# Side-chain swaps in a minibinder against an Ig-like protein

The target is an Ig-like domain-containing protein from Curtobacterium.

Target sequence: MNSDIGTYTKHEMINKTSKSGHGSQKLTYCVVARDNATCSVAKTTTATRSIAVDLGFSRAEVAGKLNVSASNSVSVQVSCTSPKLKKGEHWTAYPTGKTYSYKLRSTTYRDTGVVISGPTTSKTLKAFSPDGGIYCQ

Starting binder sequence: HHHPDESPAARERRVARQNRFADEAARAAQEYMEELQAANGDGDDDELMDRIPRDFDRLFAQIDGGNMTEADLQQQIANIRNQ

This is the structural model for those sequences.
């Protein structure tokens, strides 16, 4: 880091929102072989925690600002049974959790407080933090 | 789906065969997904995981088309698995 020559960089997260829901990762699925039949899935697997970073922020730093773990994944036990479906239809398990939207902003100052670079603001970034649950559809 | 020129006995044979193939395809789809998850650890290949359902949808359509042999079924399952 080049801030040793009388500069420092301020990292901020702005426009943070969150929404409960499910991620897009397909954990597993089953397929119905008959009209009016059900299928079931049962499996222990992992759900991925995704955290987008930009502007020199670290994953751990962004995770801290989101108040989520920086770990890469969460173990999930998938167990669900479909309703009656049509032949060839799929029943898919997805991880539940929270989706975050945010921007990152970076500003470089002299030690005197004078702005020498920025503020620079990222595009809208996304994160998904699984909670260990599942959603089947 | 109806085949209007088909006898009741012929319909029963066709439906039974299509059902047997559908059972085999459904089992193959679930087994393949589970094998990939086990082999890839975290299951982080989203593109492959999205492609598998689409490939099996095509196989179910071929089964419903009524012209597939047992050898054709096995070849299509193998083709999907070897991509």
């Amino acid at each position: 880091m080049n801030s040793d020559i009388g500069t420092y960089t301020k990292h901020e997260m702005i426009n943070k929102t969150s929404k409960s829901g499910h991620g897009s990762q397909k954990l597993t699925y089953c397929v119905v072989a008959r009209d009016n039949a059900t299928c079931s899935v049962a499996k222990t697997t992992t759900a991925t925690r995704s955290i987008a970073v930009d502007l020199g922020f670290s994953r751990a730093e962004v995770a801290g600002k989101l108040n989520v773990s920086a770990s890469n994944s969460v173990s999930v036990q998938v167990s669900c049974t479909s309703p009656k479906l049509k032949k060839g239809e799929h029943w898919t398990a997805y991880p539940t959790g929270k989706t975050y939207s945010y921007k990152l902003r970076s500003t470089t100052y002299r030690d005197t407080g004078v702005v020498i670079s920025g503020p620079t603001t990222s595009k809208t970034l996304k994160a998904f933090s699984p909670d260990g649950g599942i959603y089947c559809q | 789906h109806h085949h209007p020129d088909e006898s009741p006995a012929a319909r029963e044979r066709r439906v039974a065969r299509q059902n047997r193939f559908a059972d085999e395809a459904a089992r193959a789809a679930q087994e393949y997904m589970e094998e990939l998850q086990a082999a890839n650890g975290d299951g982080d290949d989203d593109e492959l995981m999205d492609r598998i359902p689409r490939d099996f949808d095509r196989l179910f359509a071929q089964i419903d088309g009524g012209n597939m042999t047992e050898a054709d079924l096995q070849q299509q399952i193998a083709n999907i698995r070897n991509q």

Every structure and binding outcome here is a computed prediction, with no laboratory measurement behind it.

## Candidate 1

Q: What do the swaps A22L and Q37E, both in helix 1, do to the starting binder?

A: They are predicted to weaken binding sharply, so the starting design remains the current lead. Binder A22 originally rests against target A33, while binder Q37 lies against target L27 and hydrogen-bonds to T45. The candidate cannot be placed reliably on the target, and the effects of added bulk and added charge cannot be separated.

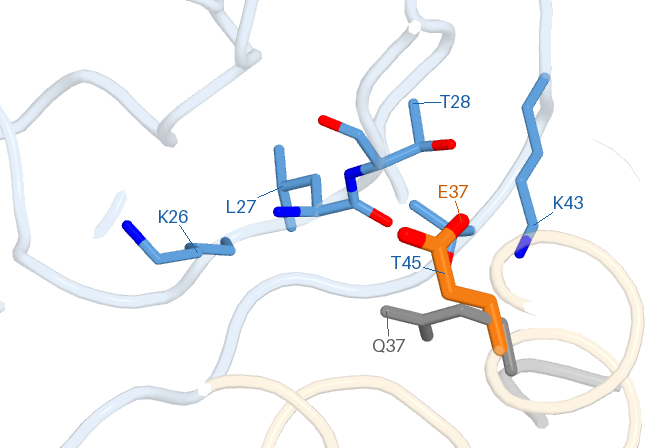
Q37E near target K26, L27 and T45, with the old side chain gray, the new one orange and target residues blue. Throughout, dashed lines are the polar contacts of just the one model drawn; some don't hold up in repeat predictions, and the text doesn't count them.

## Candidate 2

Q: How does D50W, in the binder's helix 2, fare on its own?

A: A large weakening of binding is predicted, and the swap is dropped. Binder D50 only grazes target K26, yet with tryptophan no dependable binding arrangement emerges. A small acid may suit the neighborhood of that lysine better than a bulky ring does.

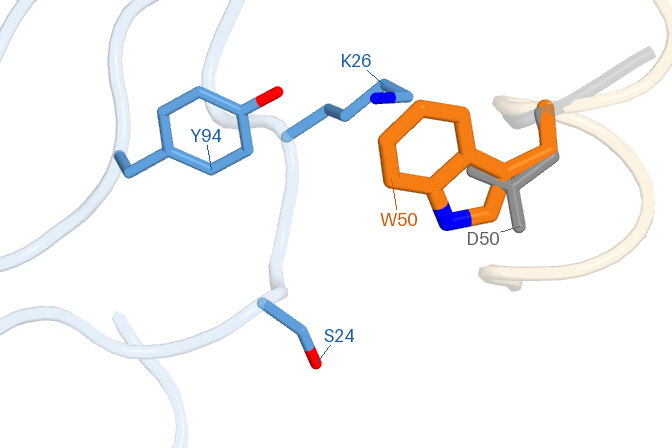
D50W beside target S24, K26 and Y94.

## Candidate 3

Q: What follows from combining Y32L and Q37M in helix 1?

A: The pair is predicted to strengthen binding greatly, and this candidate becomes the current lead. Binder M37 gives up glutamine's hydrogen bond to target T45 but lies along target K26, L27 and T28. Binder position 32 makes no lasting contact before or after. Elsewhere, binder A26, A29 and P53 lose their packing against target V31, Y29 and H90, respectively. Flexible, nonpolar methionine plausibly fits this stretch of the target better, although neither swap is tested alone.

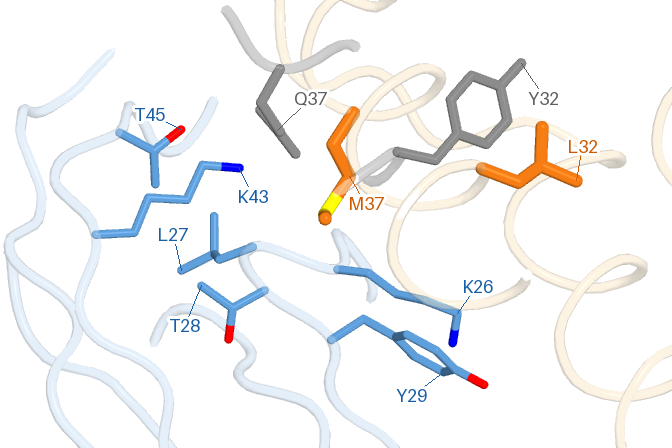
Q37M and Y32L with target K26, L27, T28 and Y29.

## Candidate 4

Q: How does the current lead respond to D23E in helix 1 and G41N in a loop?

A: Binding is predicted to weaken, so neither swap stays. Binder E23 keeps aspartate's salt bridge to target R34 and adds contact with target A33, but binder N19 loses its backbone hydrogen bond with R34. Binder position 41 has no stable target contact either way. The longer acid may disturb the fit around the arginine, or the loop may need glycine's flexibility.

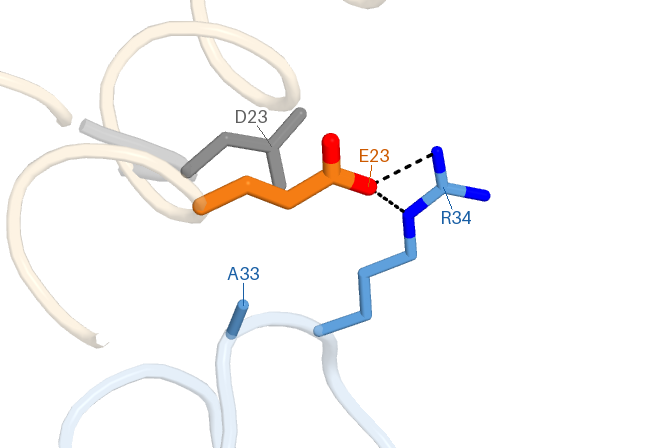
D23E next to target A33 and R34.

## Candidate 5

Q: What happens when helix 1 takes D23N and A29P?

A: These swaps are predicted to weaken binding greatly and are discarded. The binder docks differently: its residue 23 trades the salt bridge with target R34 for packing against target V53 and a hydrogen bond to that residue's backbone. Binder residue 29 now skims target T48 and N72 instead of Y29 and V31. Either the lost charge or proline's tendency to disrupt helices could be responsible.

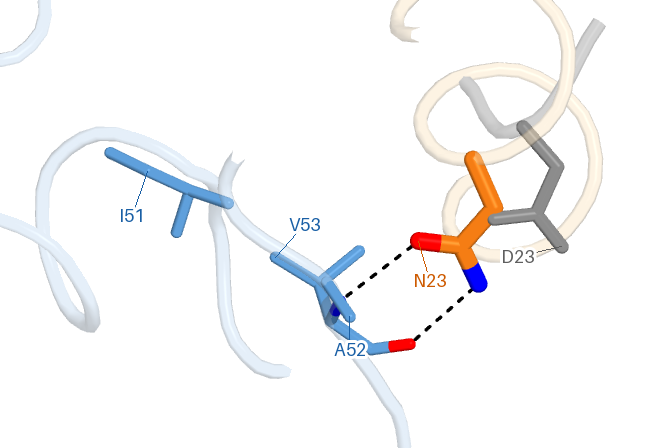
D23N with target I51, A52 and V53.

## Candidate 6

Q: What is the effect of N19H in helix 1 with D44E in a loop?

A: Weaker binding is predicted, and the current lead stands. Binder H19 still leans on target R34 but lacks the backbone hydrogen bond present with asparagine. That loss is a plausible cause, though the swap at binder position 44, which holds no target contact, could also contribute.

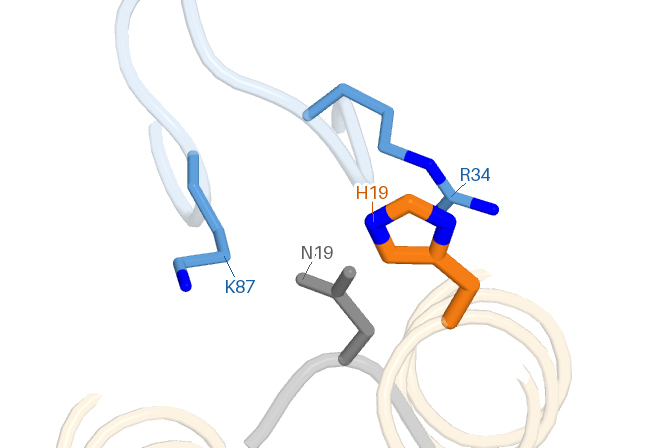
N19H alongside target R34 and K87.

## Candidate 7

Q: What comes of D45N and Q62A, both in helix 2?

A: Together they are predicted to strengthen binding, and both join the current lead. Neither position engages the target consistently, before or after, but binder P53 regains its packing against target H90. An indirect effect on how the helix sits is possible; direct contacts at the swapped positions do not explain the gain.

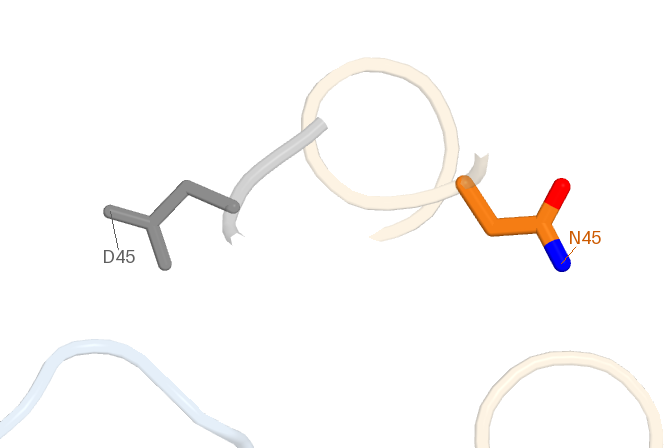
D45N, with no target residue near enough to be drawn.

## Candidate 8

Q: How do N19L and A29G in helix 1 affect binding?

A: They are predicted to weaken it severely, leaving the current lead unchanged. Binder N19 had packing and a backbone hydrogen bond with target R34, while binder A29 brushed target Y29 and V31. The new complex is too uncertain to interpret. Leucine may suit the polar site poorly, and glycine may loosen the helix.

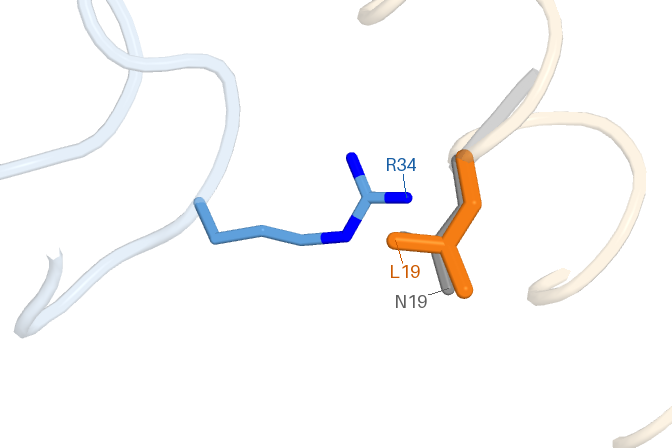
N19L beside target R34.

## Candidate 9

Q: What if helix 2 carries P53Q and D64W?

A: Predicted binding weakens sharply, and the pair is set aside. In the current lead, binder P53 sits against target Y29 and H90, and binder D64 forms a salt bridge with target K87. No trustworthy placement is found for the candidate. Tryptophan cannot supply that charge pairing, and polar glutamine may be a poor partner for the rings.

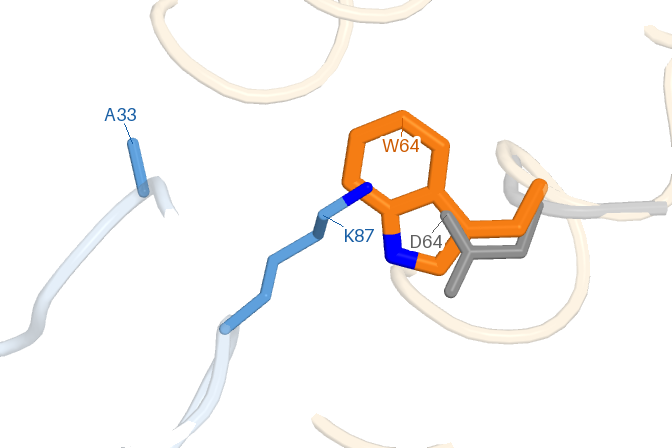
D64W with target A33 and K87.

## Candidate 10

Q: Where do A29V and M37R, in helix 1, leave the design?

A: They are predicted to weaken binding by a wide margin and are not kept. Binder A29's light touch on target Y29 and V31, and binder M37's packing along target K26 to T28, give way to an unresolved interface. Arginine might be repelled by that lysine, while branched valine is less comfortable in a helix than alanine.

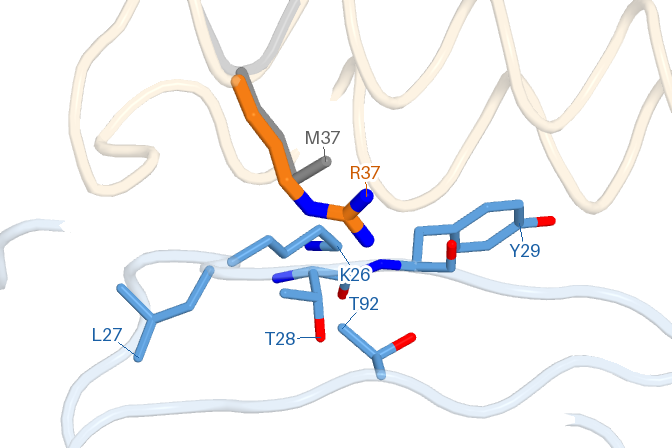
M37R near target K26, L27, T28 and Y29.

## Candidate 11

Q: How does the helix 1 pair A29Q and E34N compare with the current lead?

A: Much weaker binding is predicted, so both swaps are dropped. Binder A29 and E34 each make only glancing contact with target Y29, and A29 also with target V31. The candidate has no well-defined docking, and such faint original contacts do not explain so large a loss.

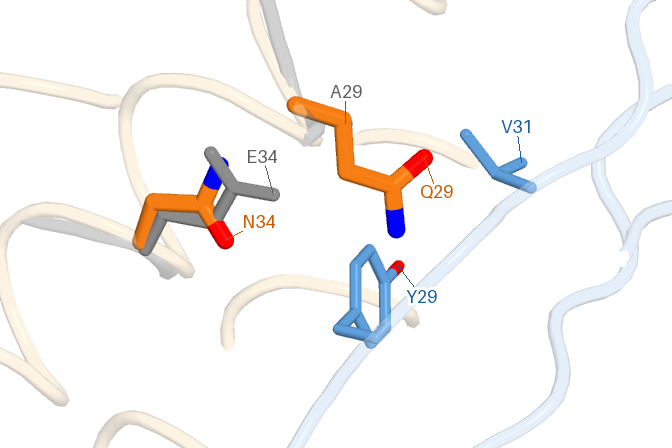
E34N and A29Q with target Y29 and V31.

## Candidate 12

Q: What do D57E and D64M do in helix 2?

A: The combination is predicted to weaken binding greatly, and the current lead holds. Binder D57 had just reached target G88, while binder D64 paired with target K87. The new contacts cannot be assigned with confidence. Removing the lysine's acidic partner is a reasonable suspect, but lengthening binder residue 57 may matter too.

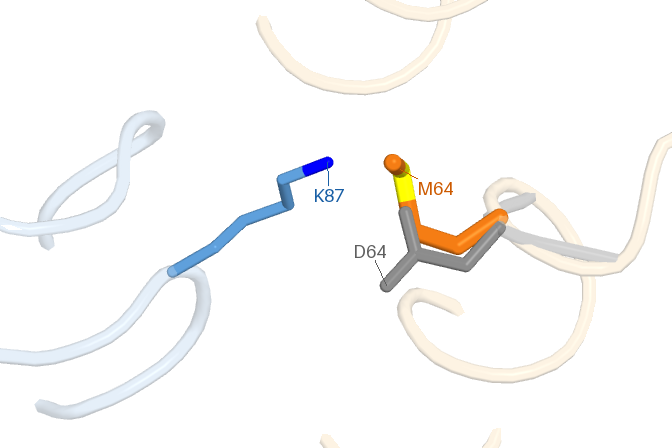
D64M next to target K87.

## Candidate 13

Q: What results from A29F in helix 1 plus D57S in helix 2?

A: Binding is predicted to weaken, and neither is carried forward. Where alanine hardly reached the target, binder F29 presses against target Y29, V31 and H90. However, binder P53 loses its packing with Y29, and binder S57 lacks aspartate's slight contact with target G88. The ring may displace an existing interaction, so a better-connected side chain need not mean a better interface.

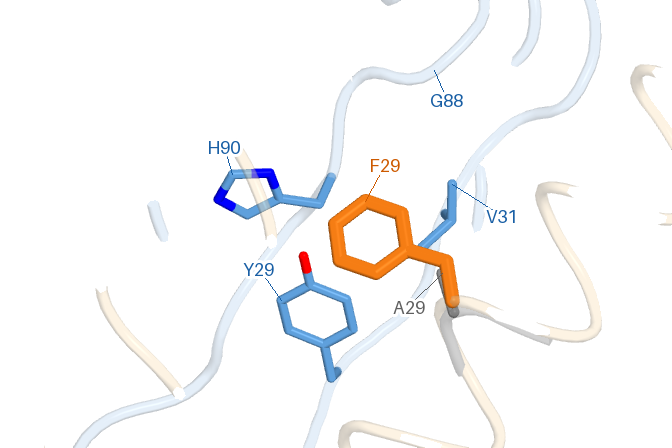
A29F among target Y29, V31, G88 and H90.

## Candidate 14

Q: How does the design fare with Q30F and M37L in helix 1?

A: The swaps are predicted to weaken binding steeply and are rejected. Binder Q30 had skimmed target Y29 and C30, and binder M37 had covered target K26 to T28; the candidate's position on the target is uncertain. Leucine is nonpolar but may lack methionine's reach, or phenylalanine may crowd the target strand.

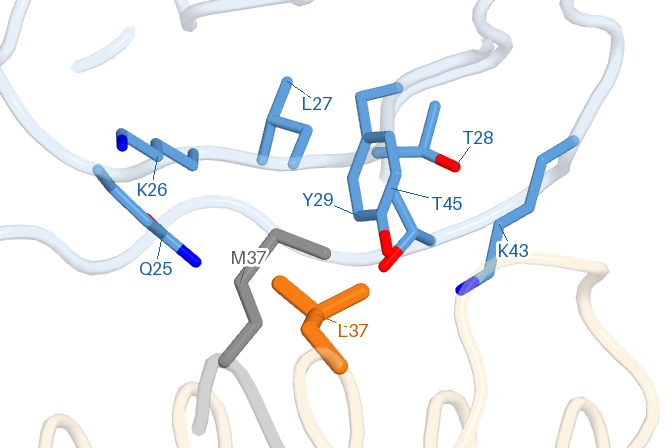
M37L with target K26, L27, T28 and Y29.

## Candidate 15

Q: What is expected of A26M in helix 1 together with D64I in helix 2?

A: A major weakening of binding is predicted, so the current lead is retained. There, binder A26 nestles against target A33 and binder D64 pairs with target K87. The candidate yields no convincing complex. Methionine may overfill a tight space, and isoleucine cannot form the salt bridge.

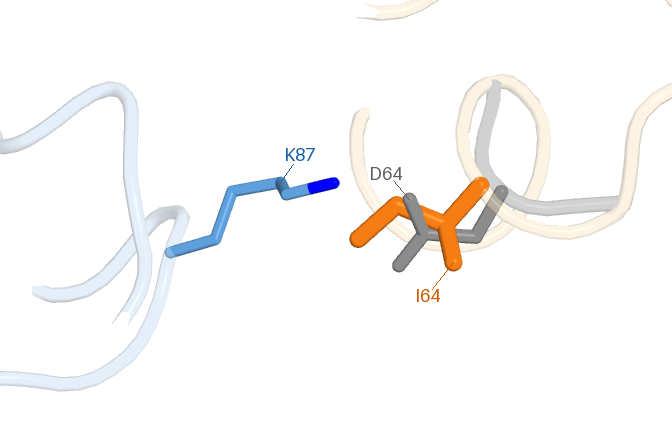
D64I beside target K87.

## Candidate 16

Q: What does A26L alone do in helix 1?

A: This single swap is predicted to weaken binding drastically and is discarded. Binder A26 fits against target A33, whereas the leucine version cannot be docked reliably. Since leucine is also nonpolar and favors helices, excess size is the likeliest explanation.

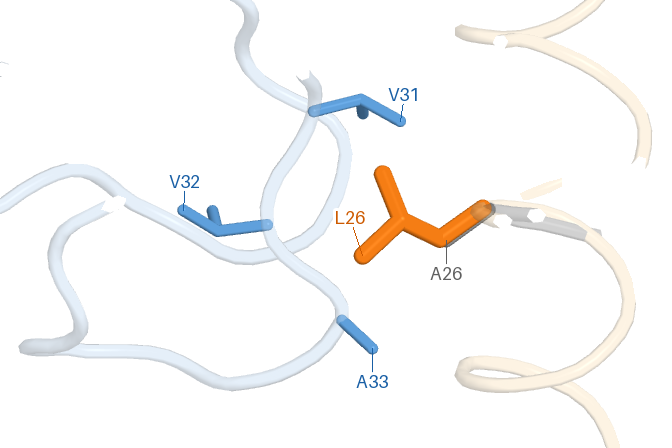
A26L near target V31, V32 and A33.

## Candidate 17

Q: How do A26P in helix 1 and F60W in helix 2 perform?

A: Predicted binding is far weaker, and the current lead stays. Binder A26 had met target A33, and binder F60 had rested on target V31, K87 and G88. No clear binding mode remains. Proline is compact but may distort the helix, while tryptophan may be too large for phenylalanine's site.

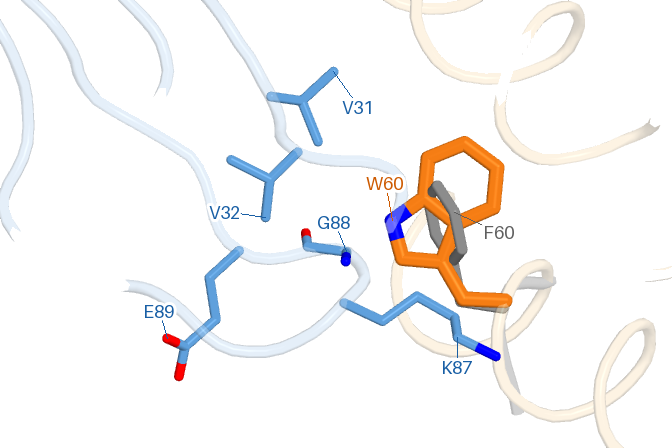
F60W with target V31, K87, G88 and E89.

## Candidate 18

Q: What does P53M, by itself in helix 2, change?

A: It is predicted to strengthen binding, and the candidate becomes the current lead. Binder M53 keeps proline's packing against target Y29 and H90 and adds a backbone hydrogen bond with H90. Binder Q30 and M37 now lie against target Y29, and binder D46 hydrogen-bonds to target S24, although M37 leaves target L27. Replacing rigid proline with a flexible, helix-friendly residue may let both helices settle more favorably.

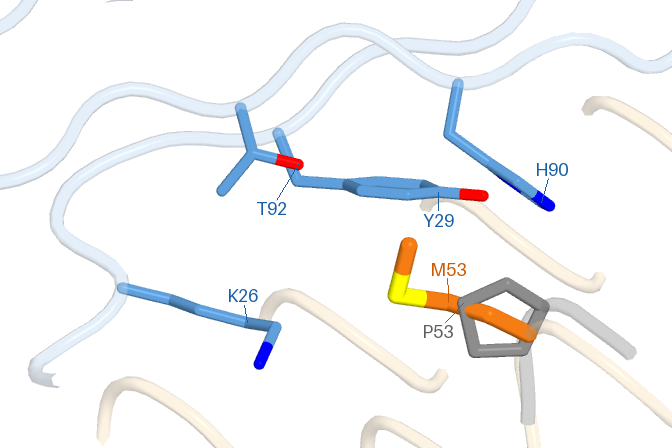
P53M among target K26, Y29, H90 and T92.

## The resulting design

Candidate 18 is the best overall. It carries Y32L, Q37M, D45N, P53M and Q62A, and is predicted to bind far more strongly than the starting design.

Final binder sequence: HHHPDESPAARERRVARQNRFADEAARAAQELMEELMAANGDGDNDELMDRIMRDFDRLFAAIDGGNMTEADLQQQIANIRNQ

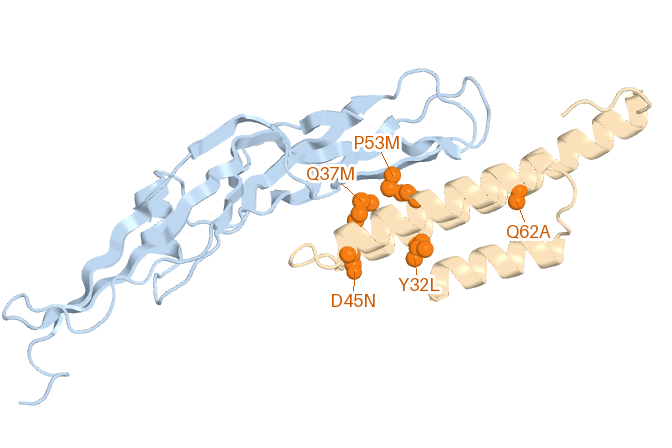
The whole final complex, with the target pale blue, the binder pale orange and side chains that differ from the start as orange spheres.

## What this target wants from a binder

The predictions favor flexible nonpolar side chains around target Y29. Binder M33, M37 and M53 all meet that ring, with M33, M37 and M49 also against target K26, and M53 against target H90. Binder F60 supplies an aromatic face for target K87 and G88.

Around this packing, the modelled interface matches acids to the target's positive charges: binder D23 to target R34, binder D50 to target K26, and binder D64 to target K87. Hydrogen bonds link the binder's polar N19, Q30, D46 and D57 to target R34, the Y29 backbone, S24 and H90, respectively.

Single swaps give the clearest guidance, favoring methionine over proline at binder position 53, alanine over leucine at 26, and aspartate over tryptophan at 50. Paired swaps are less decisive, but their predictions favor keeping binder N19, D23, A29, M37, F60 and D64. They argue against putting proline into helix 1, removing the salt-bridging acids, or adding bulk simply to gain contact.